# Fitting a minibinder to a bacterial kinase

A valine on one of the target's helices is where the first helix of the starting binder comes to rest. The target is a bacterial non-specific serine/threonine protein kinase, possibly just one domain of it, and the binder is a helical protein of 70 residues. All structures and binding outcomes here are computed, not measured.

Target sequence: MTPRLLPGETFAGYTVERLLGTGGMSEVYLVEGRETLKILNRQASQNERLRSKFVREAELAGQLHHPNIVSVHAHGEFDGQLWMSMHYVEGYSAARLVARGQIALAVGRAARIVSEVAKGLDYAHSHGILHRDVKPSNILISTEVPPDEREQILLSDWGIARLIDDDSPLVRNGTVLASIGYAAPELLRGESLSARTDIYALGATLVELLTGKTPYPLSTPVAIMDAQLNASPPVVTERRGDLPMGLNAVVATALAKNPSERYSTCQELSDAVAHAVATSAPATPPRKPRFGAGWRRRL

Starting binder: MKELEEFVEKIMKLFAKKGFNEETIKEAFRKFEKFLKKWKRENDNEELAKKFEELFKAFMKTMKFREGFL

Co-folded model of the target and the binder:
């Protein structure tokens, strides 16, 4: 096993600043030049299957160039270890926004996050790449924004990055639950995947951004999978009464069990969200203010 | 449904103790077959039994996907 790199040490011409995270097969570092360096451990780098998959996916990801996708800059092999470098995003994930309070995001901000992620996903889909793990923790929000620009939204941990980080067995409790909450029925059944698989996960992400909970907030993997396969999509206005009524139909379509019944592109999903927000009234406007009620009266 | 949830928890503990590999995958399916046979003898509900099979297969597929077997 290769020892962890310390601040000031070099690897493949990169100078390490600090460790950002670890997986069972890889370590991720912040390096000088504001890049992230992911290094596959020596054992995995010498496994023919893992090596071949890493190289192919790094080559494909290196061709993804989009404002809403974390850029992969380079990849290679150094001292018997495979590596790749990526743009470092200083900020936080959308998961932090959901976890911080009992009040879910303003509808406009949730809609914008979904809209920006949709652009990145449609771009990747046009290049034949599925993300397969869309969720708030893989949506980065940059805090380094020029004063005249809005915060940037970037989708991270693409399919190739997931493979490198996919040494998170059940031993690391919660990893399976964190991904299952967004998983389309076809993914759970092992059926053919498509862009509509990512559209489902984006819809599940929308539900969580709007309501603070995933579509089926149950306590076990079996219960969650059963609900993904068999339960009706949630009615989000029942969880949050100030939401525009039109969002219920948007969620029902995005989370349809049959992929052919969902939106055909991520842009269609984000457009439907924007339309619902612009044209429909809240489900349950307050009749009177009481104890600082948490929602706005429809004007 | 609680019976399957408890069974899957046992399988998760098996993977935590012995790792996720071809040997433990085969053991998990063998244990599921025994679990389902016993359950069927005690319960007359073919529809729920098929649901148990579907859900266990979905669980194992998810595990394989996360562990890089797929």
């Amino acid at each position: 096993m290769t020892p962890r790199l310390l601040p000031g040490e070099t690897f493949a011409g990169y100078t390490v600043e600090r460790l950002l995270g670890t997986g069972g097969m890889s370590e991720v570092y912040l390096v000088e030049g504001r890049e992230t360096l992911k290094i596959l451990n020596r054992q995995a780098s010498q496994n023919e299957r893992l090596r071949s998959k890493f190289v192919r996916e790094a080559e494909l990801a290196g061709q993804l160039h989009h404002p809403n996708i974390v850029s992969v800059h380079a990849h290679g092999e150094f001292d018997g270890q495979l590596w790749m470098s990526m743009h470092y995003v200083e900020g936080y994930s959308a998961a932090r926004l959901v976890a911080r309070g009992q009040i879910a995001l303003a509808v406009g901000r949730a809609a914008r996050i979904v809209s920006e992620v949709a652009k990145g996903l449609d771009y990747a889909h046009s290049h034949g790449i599925l993300h397969r793990d869309v969720k708030p923790s893989n949506i980065l929000i940059s805090t380094e924004v020029p004063p005249d620009e809005r915060e940037q939204i970037l989708l991270s941990d693409w399919g190739i990055a997931r493979l490198i980080d996919d040494d998170s067995p059940l031993v690391r409790n919660g990893t399976v639950l964190a991904s299952i909450g967004y998983a389309a029925p076809e993914l759970l059944r092992g059926e053919s995947l498509s862009a509509r698989t990512d559209i489902y996960a984006l819809g599940a992400t929308l539900v969580e951004l709007l309501t603070g909970k995933t579509p089926y907030p149950l306590s076990t993997p079996v219960a969650i999978m059963d609900a993904q396969l068999n339960a009706s999509p949630p009615v989000v206005t029942e969880r949050r009464g100030d939401l525009p009524m039109g969002l219920n139909a948007v969620v029902a379509t995005a989370l349809a069990k049959n992929p052919s019944e969902r939106y055909s592109t991520c842009q269609e999903l984000s457009d439907a969200v924007a339309h619902a927000v612009a044209t429909s009234a809240p489900a349950t406007p307050p009749r009177k203010p009481r104890f600082g009620a948490g929602w706005r009266r429809r004007l | 449904m609680k019976e399957l949830e408890e069974f899957v928890e046992k399988i998760m503990k098996l993977f935590a103790k012995k790792g996720f590999n071809e040997e433990t995958i085969k053991e998990a399916f063998r244990k599921f077959e025994k679990f389902l046979k016993k359950w069927k003898r005690e319960n007359d509900n073919e529809e729920l039994a098929k649901k148990f099979e579907e859900l266990f297969k979905a669980f194992m597929k998810t595990m394989k996907f996360r562990e890089g077997f797929l």

That valine is Val222. The binder's third helix runs past target Asp226, Met225, Leu188 and Arg132, and its tail reaches target Arg49 and Lys53. Each trial edits the binder and is compared with the parent, the best design so far.

## Trial 1

What does L55W/E67F, in helix 3, do?

Result: The variant comes out far behind in the prediction, with no reliable placement on the target. In the parent, binder Leu55 lies against target Met225 and Asp226, while Glu67 only grazes target Asp166, Pro169 and Leu170. Tryptophan may be too bulky for the leucine's place, but either edit could be responsible.

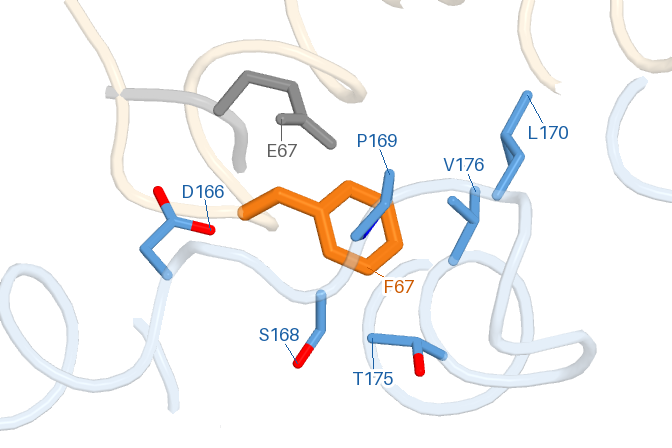
E67F laid onto the parent's pose, with the old side chain gray, the new one orange and target residues, including Asp166, Pro169 and Leu170, blue. Throughout, dashed lines are the polar contacts of just the one model drawn; a bond that most other predictions lack is treated as absent in the text.

## Trial 2

How does F15Y/F59L, in helices 1 and 3, compare?

Result: Predicted affinity is lower. Binder Leu59 still meets target Met225, as the phenylalanine did, but Tyr15 gives up a faint contact with target Leu170 and Val171. The binder shifts, and its Met63 leaves target Leu170. Poorer nonpolar packing may outweigh a new hydrogen bond from binder Glu5 to target Thr220.

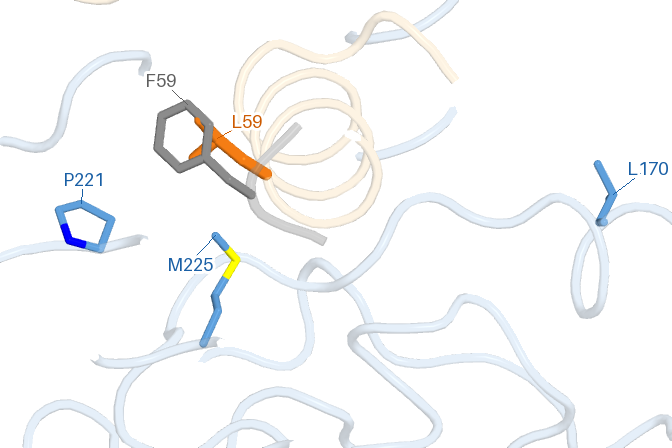
F59L with target Leu170, Pro221 and Met225.

## Trial 3

What follows from A16V/K51L, in helices 1 and 3?

Result: The pair is computed to be strongly unfavorable, and the model finds no convincing pose. Binder Lys51 forms a salt bridge with target Asp226 that leucine cannot make. That loss is a plausible cause, though enlarging Ala16, which just brushes target Val171, may also contribute.

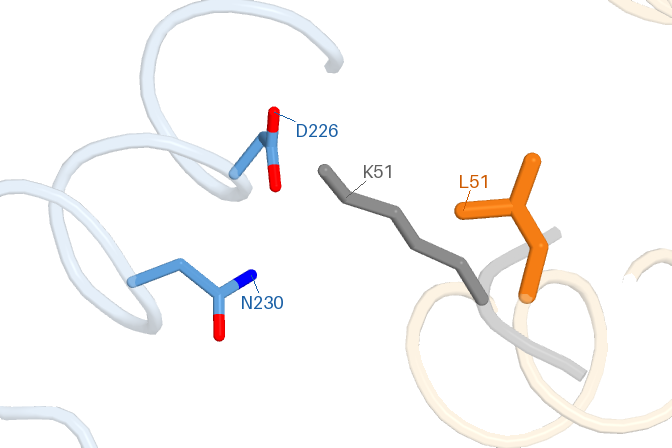
K51L laid onto the parent's pose, beside target Asp226 and Asn230.

## Trial 4

How does E5D/F65H, in helices 1 and 3, fare?

Result: The modelled interaction gets much weaker, leaving the pose uncertain. In the parent, binder Glu5 rests against target Thr220 and Val222, and Phe65 against target Arg132. Aspartate has less reach and histidine is a smaller, more polar ring, but this trial cannot separate their effects.

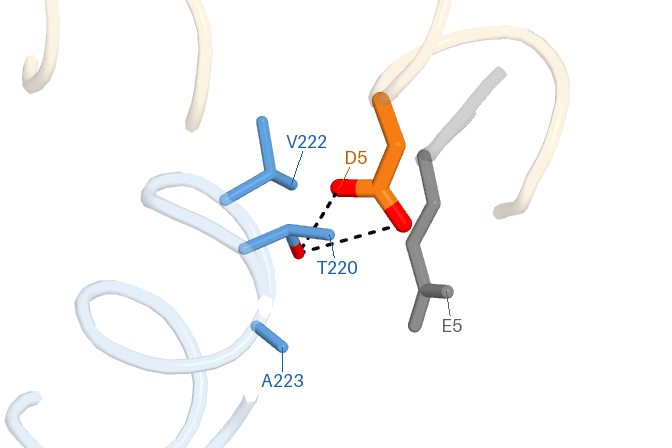
E5D with target Thr220, Val222 and Ala223.

## Trial 5

What happens with L4I, in helix 1?

Result: It comes out behind in the prediction. Binder residue 4 touches target Val222 either way. Nearby, binder Leu55 moves from target Met225 toward Val222, and Met1 settles against target Asp226. Isoleucine branches closer to the backbone, which may disturb the fit of this cluster.

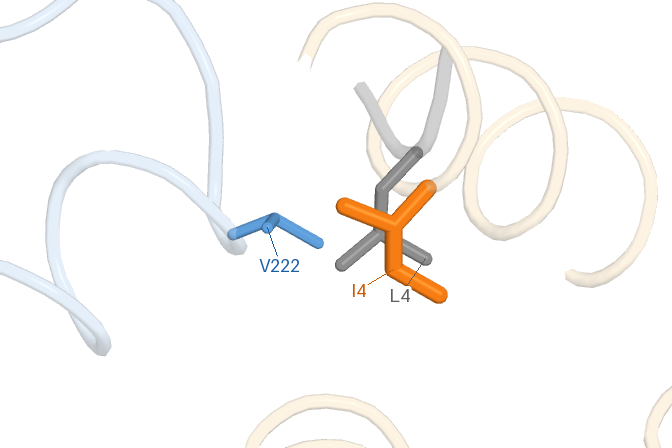
L4I beside target Val222.

## Trial 6

What is the effect of M1L/L4A, at the N-terminus?

Result: Predicted affinity is far lower, and no dependable pose emerges. Binder Met1 only skims target Val222 and Asp226, whereas Leu4 sits against Val222. Together with trial 5, this suggests that leucine's size and shape matter at position 4, although the alanine is not tested alone.

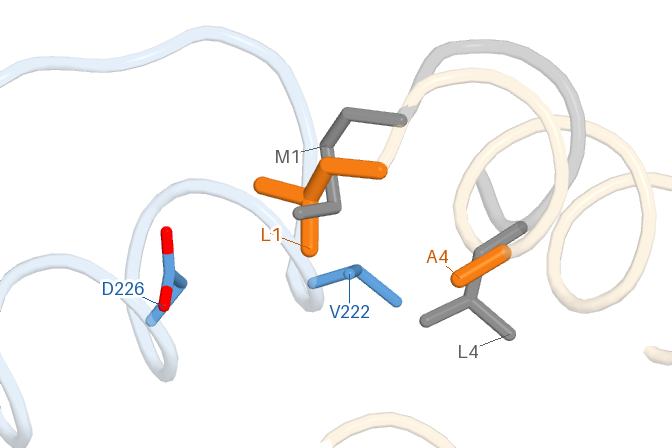
M1L/L4A with target Val222 and Asp226.

## Trial 7

Where does F65N/R66P, late in helix 3, leave the design?

Result: The modelled interaction gets weaker. Binder Asn65 loses the ring's contact with target Arg132 and finds no lasting partner. Pro66 touches target Arg162 but lacks the arginine's salt bridge to target Asp166 and hydrogen bond to Ser179. Proline also tends to disrupt helices. The binder moves, pulling its Ala58 off target Leu188.

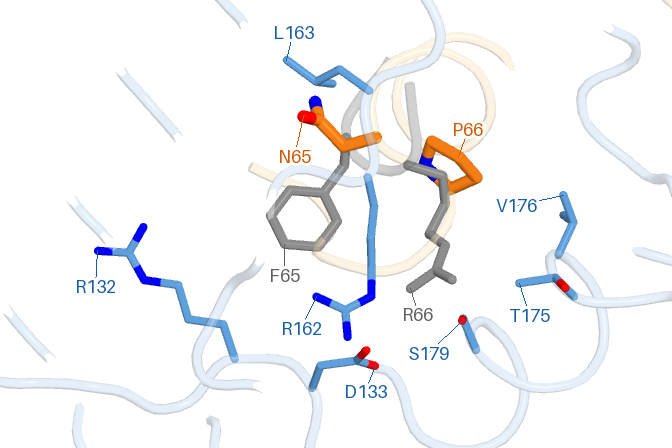
F65N/R66P with target Arg132, Arg162 and Ser179.

## Trial 8

What comes of E54W/T62I, in helix 3?

Result: These edits are computed to be unfavorable. Binder Trp54 lies against target Arg189, where the glutamate made a salt bridge. Ile62 keeps target Ile180 and adds Leu188, while binder Met63 loses target Leu170. The added nonpolar surface perhaps fails to repay the lost charge pair.

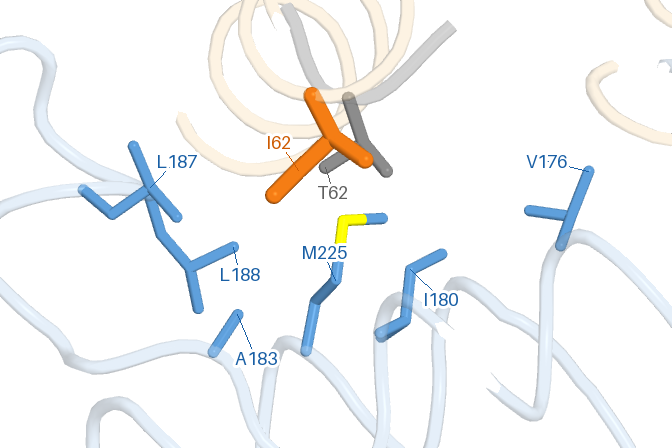
T62I with target Ile180, Leu187 and Leu188.

## Trial 9

How does R66W, in helix 3, perform?

Result: It comes out ahead in the prediction and becomes the parent. Binder Arg66 paired with target Asp166 but also sat near the like charge of target Lys135. Trp66 hydrogen-bonds to target Asp133 and Ser179 and nestles against them, Ala183 and Leu187. A neutral ring with a hydrogen-bond donor seems to suit this mixed polar and nonpolar patch.

The binder also repositions. Its Met12 gains target Pro221, Thr62 gains Leu188 and Phe65 gains Leu193, while binder Leu55 and Ala58 lose target Met225 and Leu188, respectively.

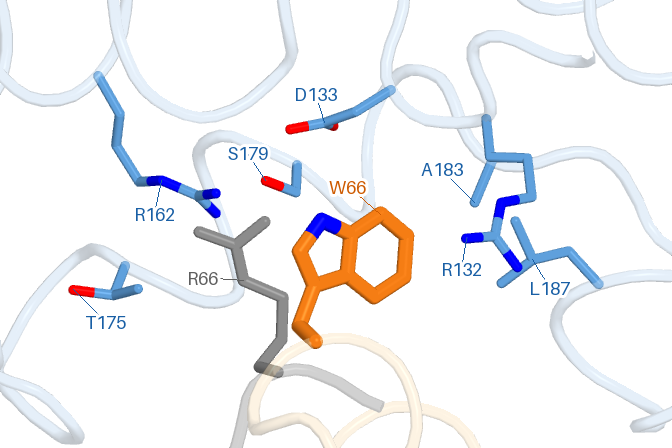
R66W with target Asp133, Ser179, Ala183 and Leu187.

## Trial 10

What does W66Y/L70I, in helix 3 and the tail, change?

Result: Predicted affinity is higher, and both edits are carried forward. Binder Tyr66 lies against target Arg162 and Ser179 without the tryptophan's hydrogen bonds. Ile70 grazes target Lys53, where the leucine had no stable partner. Elsewhere, binder Met12 reaches target Asn173, and the Gly68 backbone hydrogen-bonds to target Arg49. The edited residues' own contacts do not explain the gain, which may come from these adjustments.

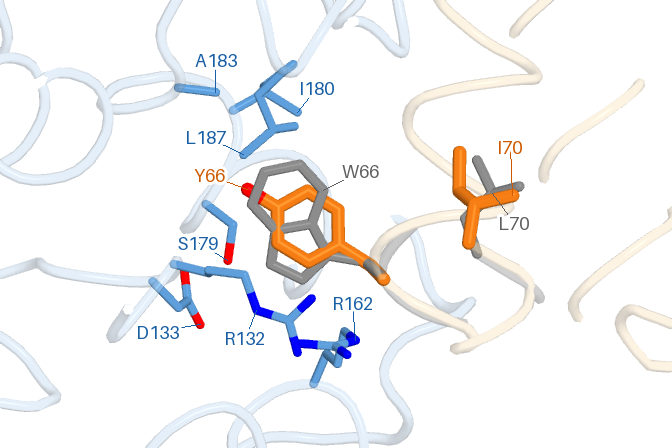
W66Y/L70I, with target Asp133, Arg162 and Ser179 drawn.

## Trial 11

How does M63W/E67N, in helix 3, turn out?

Result: The modelled interaction gets stronger, making this the new parent. Binder Met63 touched target Val171 and Val176; Trp63 keeps Val176 and both contacts and hydrogen-bonds to target Asn173, plausibly through its ring NH. Asn67 retains the backbone hydrogen bond to target Arg49 and trades Val171 for Arg172. Binder Tyr66 also gains target Val176, and Glu5 hydrogen-bonds to target Thr220. Either edit may contribute.

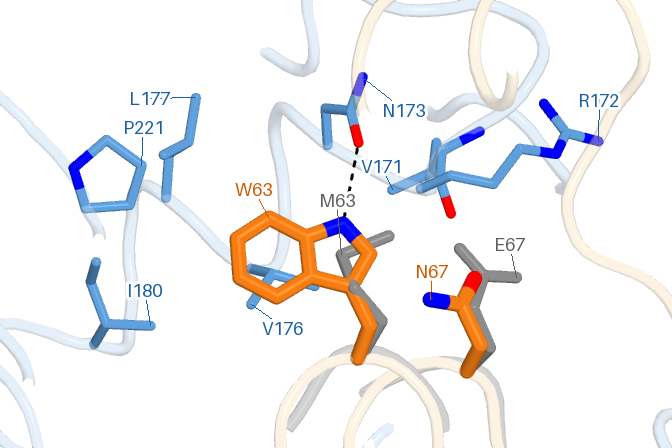
M63W/E67N with target Val171, Arg172, Asn173 and Val176.

## Trial 12

What happens with M1F/F20V, both in loops?

Result: The variant falls behind in the prediction. Binder Phe1 presses against target Val222 and Asp226, where methionine only brushed Asp226. Val20 loses the phenylalanine's slight touch on target Arg172. These contacts offer little explanation, though removing a large ring could affect the binder's own fold.

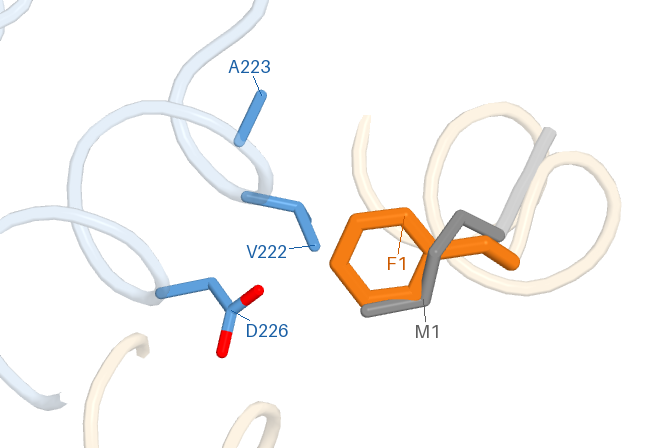
M1F with target Val222, Ala223 and Asp226.

## Trial 13

What is the effect of F65I, in helix 3?

Result: Predicted affinity is lower. Binder Phe65 spans target Arg132, Leu187 and Leu193, but isoleucine reaches only Leu187. The backbone hydrogen bond from binder Asn67 to target Arg49 also disappears. Being nonpolar is apparently not enough here: the broad phenyl ring seems to matter, consistent with the histidine and asparagine variants.

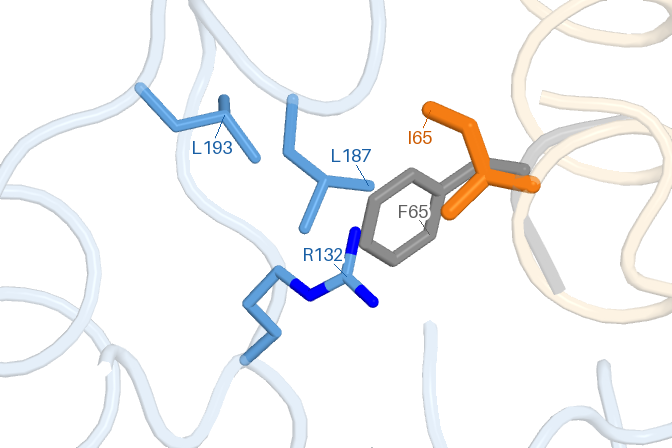
F65I with target Arg132, Leu187 and Leu193.

## Trial 14

How does E5D/K61I, in helices 1 and 3, compare?

Result: The prediction is about level, so the parent stays. Binder Asp5 keeps the hydrogen bond to target Thr220 but loses Val222, which binder Leu55 now touches. Ile61 stays against target Arg189 and Gly190 without the lysine's hydrogen bond to the Arg189 backbone. Both edits may be harmless, or their effects may cancel.

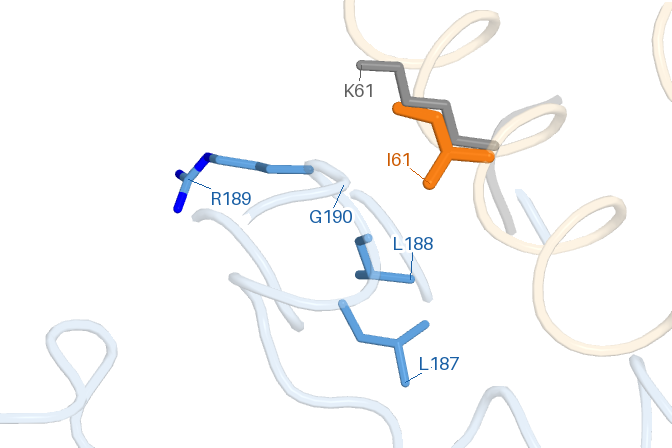
K61I with target Leu188, Arg189 and Gly190.

## Trial 15

What follows from E5D/W63M, in helices 1 and 3?

Result: This combination is computed to be unfavorable. Binder Asp5 behaves as in trial 14. Met63 holds on to target Val176 but loses both the contact and the hydrogen bond with Asn173, and binder Asn67 lets go of target Arg49. Since E5D appears in a level result, losing the tryptophan is the likelier cause.

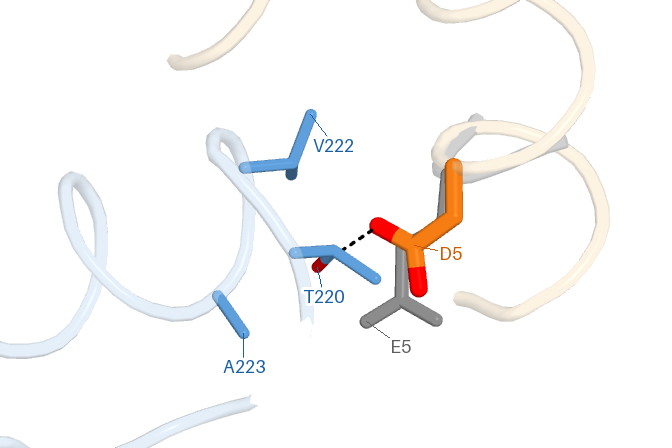
E5D beside target Thr220, Val222 and Ala223.

## Trial 16

What does E5Y, in helix 1, do?

Result: The modelled interaction gets weaker. Binder Tyr5 covers target Thr220, Val222 and Ala223 but lacks the glutamate's hydrogen bond to Thr220. Aspartate keeps that bond, so a carboxylate may serve this spot better than a wider contact surface.

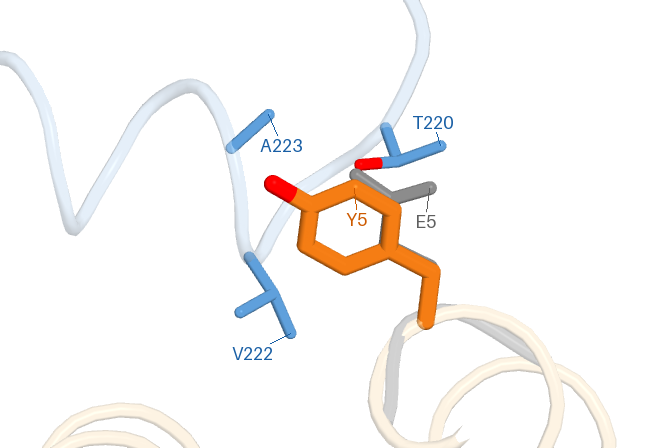
E5Y with target Thr220, Val222 and Ala223.

## What this target wants

The best design comes from trial 11 and differs from the start by M63W/R66Y/E67N/L70I. It comes out far ahead of the start in the prediction, with a confidently modelled interface.

Final binder: MKELEEFVEKIMKLFAKKGFNEETIKEAFRKFEKFLKKWKRENDNEELAKKFEELFKAFMKTWKFYNGFI

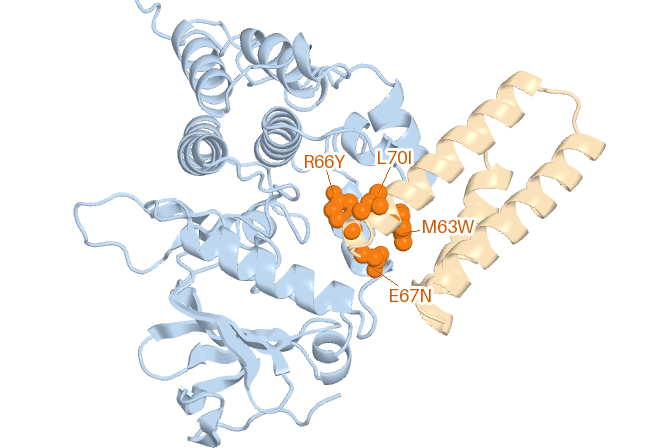
The final complex, with the target pale blue, the binder pale orange and the side chains that differ from the start as orange spheres.

The predictions favor aromatic side chains near the end of the binder's third helix. Trp63 offers a ring to target Val176 and a hydrogen bond to Asn173. Phe65 bridges target Arg132, Leu187 and Leu193. Position 66 favors a neutral ring with a polar group, and the final tyrosine meets target Val176, Ser179 and Leu187.

Around target Val222, the predictions favor leucine at binder position 4, alongside Val8, and an acidic residue at position 5 for target Thr220. Binder Met12 adds contacts with target Asn173, Leu177 and Pro221. Binder Lys51 and Leu55 at target Asp226, and Phe59 at Met225, look worth keeping, though they are changed only in paired edits.

The predictions argue against isoleucine at position 4, tyrosine at 5 and a smaller side chain at 65. Less certainly, they disfavor proline at 66 and trading the charges at 51 or 54 for nonpolar bulk.